Binder design against a MarR family transcriptional regulator

The site on this alphaproteobacterial MarR family regulator poses a problem of mixed chemistry. A binder has to cover a helical surface rich in leucine and alanine while accommodating charged side chains and the polar backbone of an adjoining loop.

Target: MTTATVSTRSDSAADAGDVSGPPSDTPTGNDIVELLFFAYRDFVSDPDRLLTEYGFGRAHHRVLHFVERVPGMTIAEMLDILGITKQSLNPILKDLVEKGYIVQRTGTADRRQRLLYPTDKGRALSLALTAPQLQRIARALDGLEPDVKSKVTAFLFSMINDDDRDDVSRIVWKTADGEEQVQ

Starting 70-residue minibinder: MKRVDSSEFVRAAIELAKLPPPPDEGGVEEAFRLYREGVAQILDGQTSTVSVDLLERFIAAIERYKRANQ

Folding the sequences together gives this model.
């Protein structure tokens, strides 16, 4: 109604002041969809300079990361984790083995099974590739409310396919590598 | 309890990767353990800093790894 507009010009300016920051009250859904894309884009690019120094790409990082996290994993398990074909994996794995970052060993229960282990060289490189990604996460969490990390963790886990959650949980929340068992 | 920005922690991890591997496997075990401890300080603490004590222990572990290659 025009009378309210005339008598509340300062109120209209006060309402406009709410747009000084990011629009937090726009329930489009596109913000989360696009933020997930942009955050992931920047996150995966962080190790690119170091990868280039080694003649590697992002696929090498992903393979090395999970071999370091799950020493003794099979090729079949790697394919399941990465969601890729053996044709895509083979050249990456060959490169990492030839350059001394991963070793393959024959399985004890199934001699046709190949088990993947990181070398010390591979573990050191995995550490270095992940470190800038850790820093990005840390800086994003810094200054936020105390429980945000746990809420983000729960959100991300809830986005994982139901059928995959048990396998993902075993990897993500496994015992620290230094406590690979003296069983 | 003194803390420093994680930049030195990240630089130390990158420096470790550039060192020649030790003559035997397993030489990185202590450094990796301390790295995981730093990750826990950062993520569970929701902070971009690590304790000075952790950083000093991590650098010392890297120096021991370096000596193992000499």
């Amino acid at each position: 109604m025009t009378t309210a507009t005339v008598s509340t010009r300062s109120d209209s300016a006060a309402d406009a002041g709410d747009v000084s920051g990011p629009p937090s009250d726009t329930p489009t859904g596109n913000d989360i969809v696009e933020l997930l894309f942009f955050a992931y884009r920047d996150f995966v690019s962080d190790p690119d300079r170091l990868l280039t120094e080694y003649g590697f790409g992002r696929a090498h990082h992903r393979v090395l990361h999970f071999v370091e996290r799950v020493p003794g994993m099979t090729i079949a398990e790697m394919l399941d984790i990465l969601g890729i074909t053996k044709q895509s994996l083979n050249p990456i794995l060959k490169d990492l083995v030839e350059k001394g970052y991963i070793v393959q060993r024959t399985g004890t229960a199934d001699r046709r099974q190949r088990l993947l282990y990181p070398t010390d060289k591979g573990r050191a490189l995995s550490l270095a590739l992940t470190a800038p990604q850790l820093q990005r996460i840390a800086r994003a969490l810094d200054g936020l409310e105390p429980d945000v990390k746990s809420k983000v963790t729960a959100f991300l886990f809830s986005m994982i396919n139901d059928d995959d959650r048990d396998d993902v949980s075993r990897i993500v929340w496994k015992t620290a590598d230094g406590e690979e068992q003296v069983q | 309890m003194k803390r420093v920005d994680s930049s030195e922690f990240v630089r130390a991890a990158i420096e470790l990767a550039k060192l020649p591997p030790p003559p035997d496997e397993g030489g990185v075990e202590e450094a990796f353990r301390l790295y995981r401890e730093g990750v826990a300080q950062i993520l569970d603490g929701q902070t971009s800093t690590v304790s000075v004590d952790l950083l000093e222990r991590f650098i010392a572990a890297i120096e021991r790894y370096k000596r193992a290659n000499q």

All structures and binding outcomes here are computed predictions, not measurements. Each mutant is made from the parent, the best design so far, and edited positions always belong to the binder.

1. L16→V shortens a side chain resting on target A124, and Q46→K replaces a glutamine hydrogen-bonded to the backbone of target E145, V148 and K149. My prediction is that the pair greatly weakens binding. No reliable bound arrangement emerges. Lysine cannot reproduce an amide's combination of donor and acceptor, although either edit could be responsible.

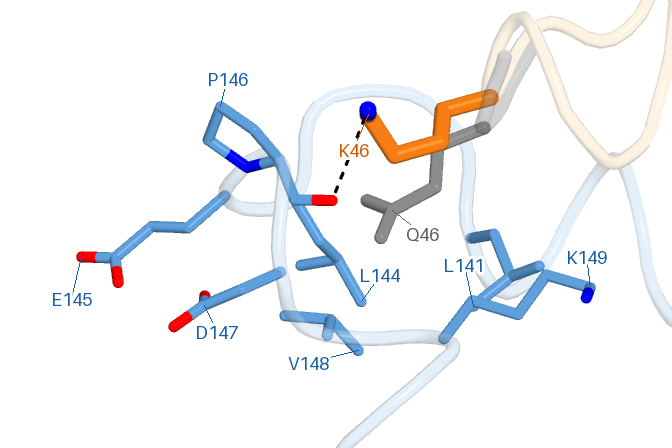
Q46→K beside target E145, V148 and K149, with the old side chain gray, the new one orange and target residues blue. The close-ups each come from a single predicted structure, whose polar contacts are dashed; some don't hold up in repeat predictions, and the text doesn't count them.

2. S6→N changes a serine that grazes target Q135. E25→L removes a glutamate that touches target T119 and hydrogen-bonds to the backbone of target D120, despite their like charges. If the binder takes on both, its engagement is expected to be severely impaired. The model cannot place this mutant with confidence, so the cause remains open.

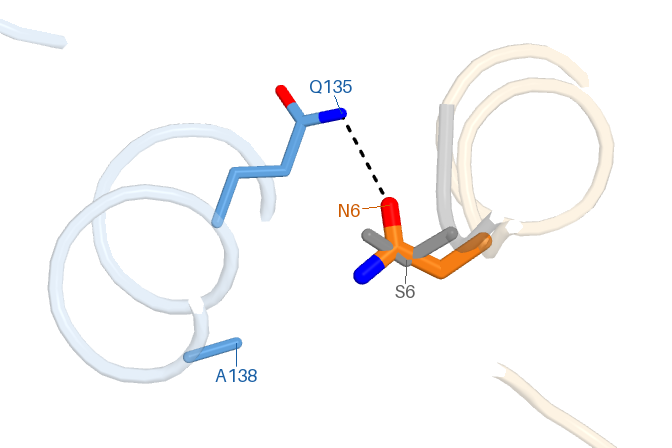
S6→N beside target Q135 and A138.

3. S7→E replaces a hydrogen-bond partner of target Q135 and R139, while I42→V trims a side chain lying against target L134 and A138. The pair appears to have little effect on predicted binding, and the parent stays. Binder E7 only brushes the serine's partners and V42 keeps only target A138, but binder Y35 gains a hydrogen bond to the target L127 backbone. Gains may offset losses.

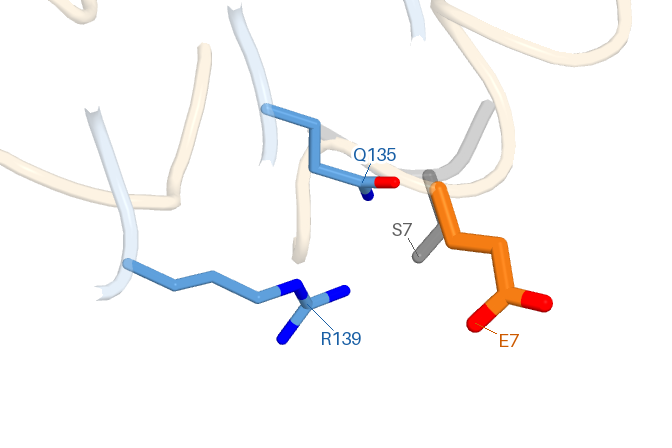
S7→E beside target Q135 and R139.

4. P22→A changes a loop proline touching target D120, and Y35→F removes the hydroxyl from a ring on target L127. In their presence, modelled binding appears diminished. Binder F35 also reaches target A131 and L134, but binder A22 and G26 lose their hold on target D120. A looser loop or the missing hydroxyl may outweigh the added packing.

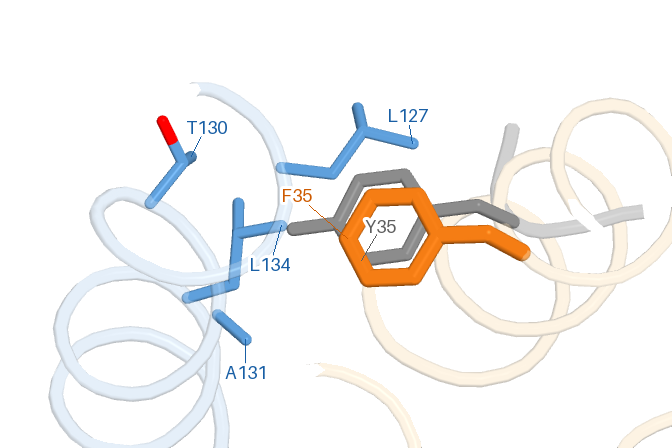
Y35→F beside target L127, A131 and L134.

5. I14→V shortens a contact with target A128. A17→W enlarges a residue that touches target L125 and hydrogen-bonds through its backbone to target Y54. I expect these edits to weaken binding. The tryptophan spreads across target L50, Y54, Y101 and their neighbours, while binder V14 scarcely reaches target A128 and binder S7 loses its bond to target Q135. The bulk may displace the binder's first helix.

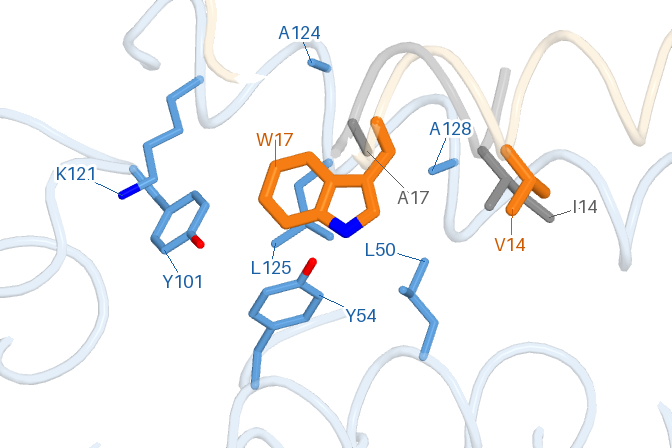
A17→W and I14→V beside target L50, Y54, L125 and A128.

6. R36→D reverses a positive charge in the binder's second helix, close to target R123. With this edit, engagement is predicted to be enhanced, and the mutant becomes the parent. Binder D36 makes no lasting contact here, so relief of repulsion is the likely reason. Binder Y35 also gains a hydrogen bond to the target L127 backbone.

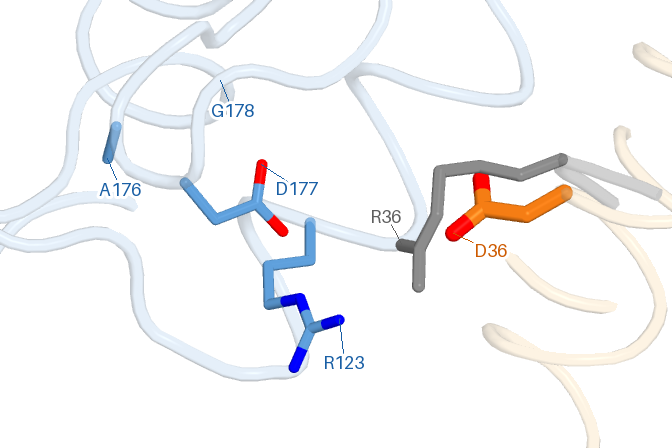
R36→D near target R123.

7. S48→W replaces a loop serine that sits against target A138 and R139 and hydrogen-bonds to target D142. This edit appears to impair predicted binding severely. No dependable complex emerges. The indole probably cannot fit the serine's space or replace its hydrogen bond.

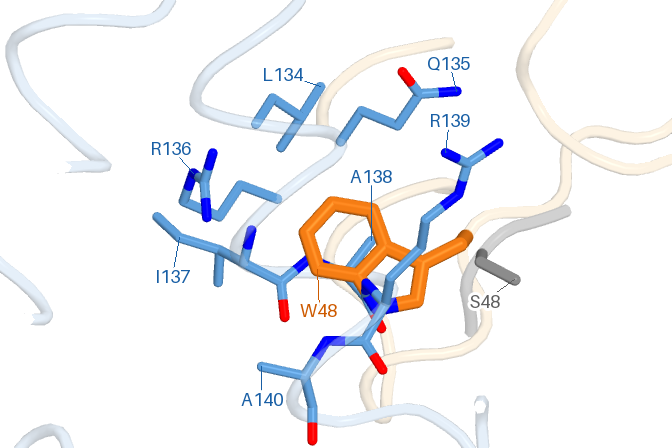
S48→W, laid onto the parent's pose, beside target A138 and R139.

8. P21→Q changes a loop residue with no lasting target contact, and I42→L reshapes the side chain on target L134 and A138. In their presence, computed binding appears enhanced, and both are carried forward. Binder Q21 meets target K121 and binder L42 keeps target A138, while binder Y35 gains target A131 and L134 and binder L43 gains target I137. The second helix may seat better, but neither edit can be credited alone.

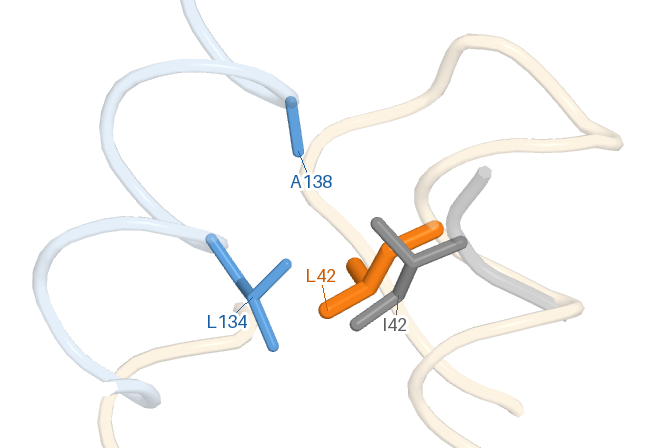
I42→L beside target L134 and A138.

9. K66→A removes a third-helix lysine that has no regular partner on the target. My prediction is that binding stays about the same, and the parent is kept. Alanine finds no partner either, which suggests a position outside the interface.

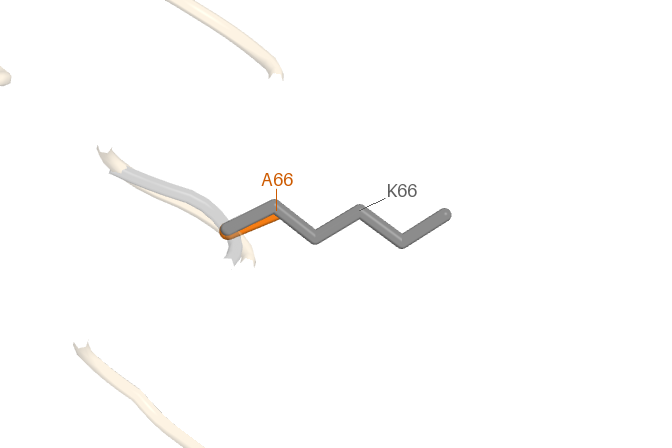
K66→A, with no target residue close enough to draw.

10. V39→M lengthens a side chain on target L134, and D44→W removes a salt bridge to target K149. If the binder takes on both, its modelled engagement is impaired. Methionine adds target A131, but binder Y35 loses target L134, and the tryptophan only skims target K149 and Q183. Crowding or the lost charge pair could explain this.

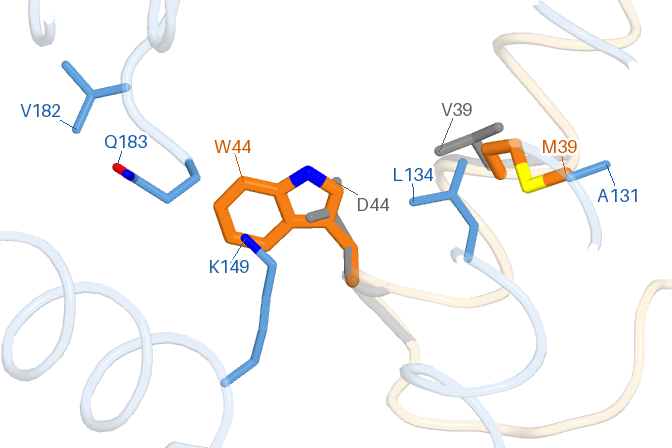
V39→M and D44→W beside target A131, L134, K149 and Q183.

11. A17→D puts a charge on a residue contacting target Y54, A124 and L125. Q46→A removes the amide bonded to the backbone of target E145, V148 and K149. Together they appear to impair predicted binding greatly. Aspartate adds a hydrogen bond to target Y54, but alanine merely grazes target D142. Losing the backbone bonds is a plausible cost, as is placing a carboxylate against nonpolar target L125 and A128.

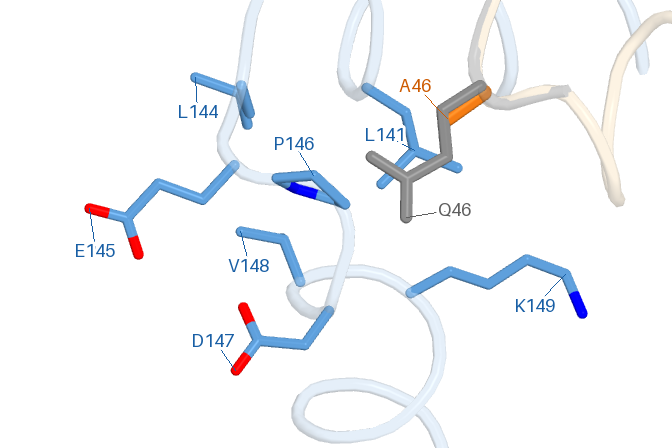
Q46→A beside target E145, P146, V148 and K149.

12. L43→Y enlarges a residue on target I137 and A138, and Q46→Y exchanges the backbone-binding amide for a ring. In their presence, predicted binding appears diminished. Binder Y43 spans target L134, I137, L141 and K149, but binder Y46 retains only target P146, and binder D44 loses its salt bridge. The wider packing seems a poor substitute for these polar bonds.

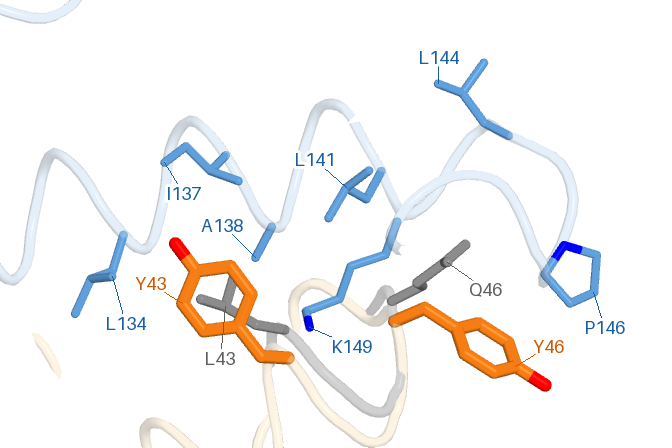
Q46→Y and L43→Y beside target I137, L141, P146 and K149.

13. I14→W enlarges a residue now resting on target L50, and L43→Y again replaces the leucine on target I137 and A138. I expect the pair to weaken binding. Both rings keep those partners and add others, with tryptophan bonding to the target A128 backbone. However, binder K18 loses a salt bridge to target E53, and binder Q21 leaves target K121. The large rings may disturb neighbouring contacts.

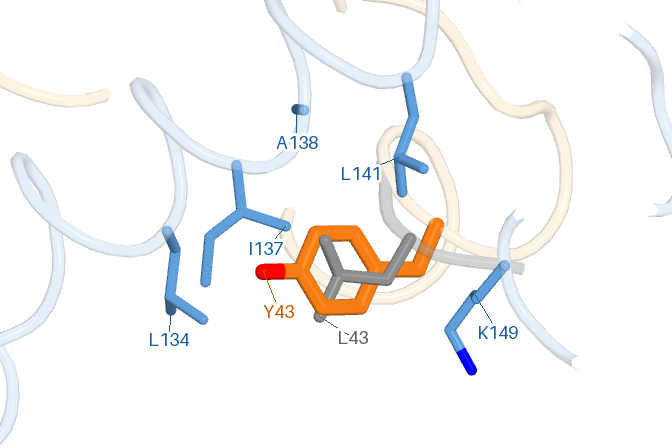
L43→Y beside target L134, I137, A138 and K149.

14. S7→F removes the hydroxyl bonded to target Q135 and R139, and L42→V shortens the contact with target A138. With both edits, engagement is expected to be severely impaired. Phenylalanine hardly meets the serine's partners, while valine keeps target A138. Mutant 3 tolerates both valine and the loss of these bonds, so the ring may be unsuited to this polar spot, though giving up leucine could also matter.

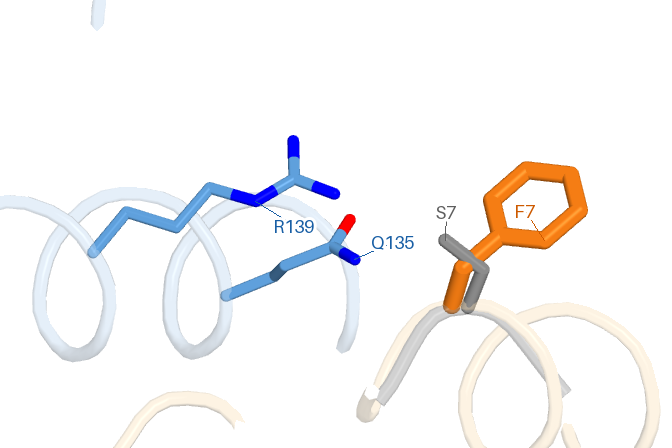
S7→F beside target Q135 and R139.

15. V28→N makes a contact with target D120 polar, and T47→D adds a charge where threonine brushes target A138 and D142. The pair appears to impair computed binding. Asparagine only grazes target D120, aspartate only grazes target D142, and binder D44 loses its salt bridge. Poorer packing or neighbouring acids may be responsible.

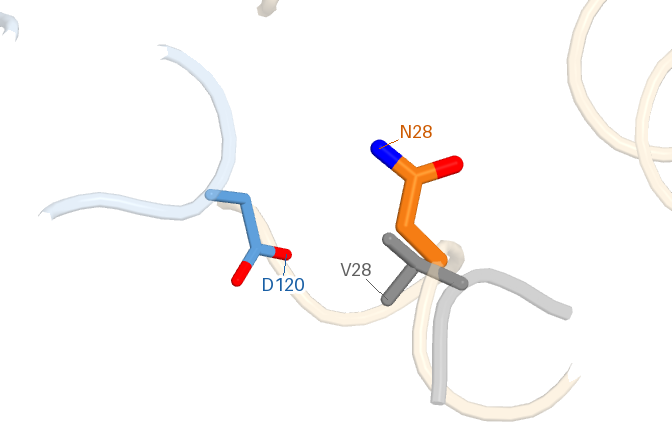
V28→N beside target D120.

16. L19→A and P20→A change the junction of the first helix and its following loop, where neither residue holds a target contact. In their presence, predicted binding appears enhanced, and both are kept. Binder A20 takes over from Q21 against target K121, and binder L43 reaches target K149, although bonds to target Y54 and E53 are lost. The loop may settle more easily, but the contacts do not clearly explain the gain.

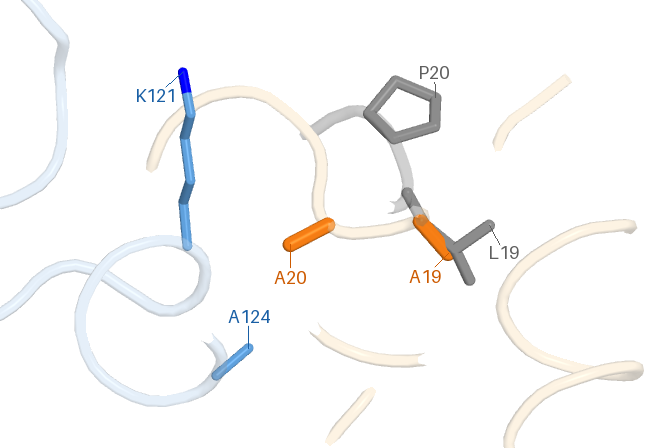
P20→A and L19→A near target K121 and A124, with the old binder laid onto the new pose.

The best design is mutant 16, which carries L19→A, P20→A, P21→Q, R36→D and I42→L and is predicted to bind far better than the start.

Final sequence: MKRVDSSEFVRAAIELAKAAQPPDEGGVEEAFRLYDEGVAQLLDGQTSTVSVDLLERFIAAIERYKRANQ

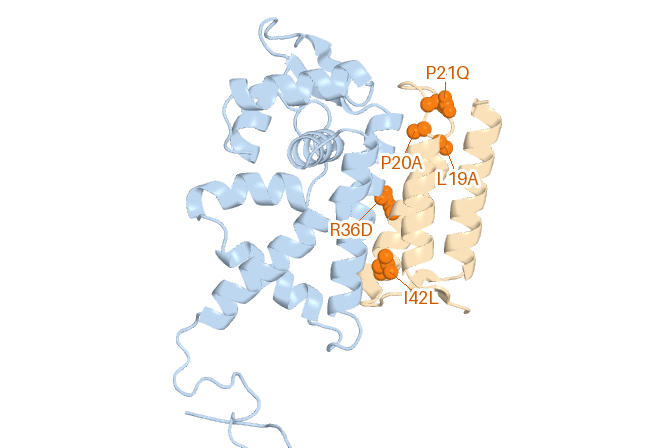
The final complex, with the target pale blue, the binder pale orange and side chains that differ from the start as orange spheres.

The predictions favor a nonpolar core with polar anchors. Binder V10, I14, A17, V39, L42 and L43 supply small to medium aliphatic side chains, while binder F32 and Y35 lay rings on target L127. Around them, binder Q46 offers an amide to the target backbone, S48 a small hydroxyl to target D142, and D5 and S7 polar partners to target R139. Near target R123, an acid is preferred to arginine, and binder D36 forms a salt bridge there in the final complex. Alanines at binder positions 19 and 20 are favored as a pair, as is Q21 with L42.

The predictions argue against tryptophan at binder position 48. Less certainly, because the edits come in pairs, they also disfavor replacing binder Q46 or putting aromatic rings at binder positions 7, 14, 17, 43 and 44, even where a ring touches more of the target.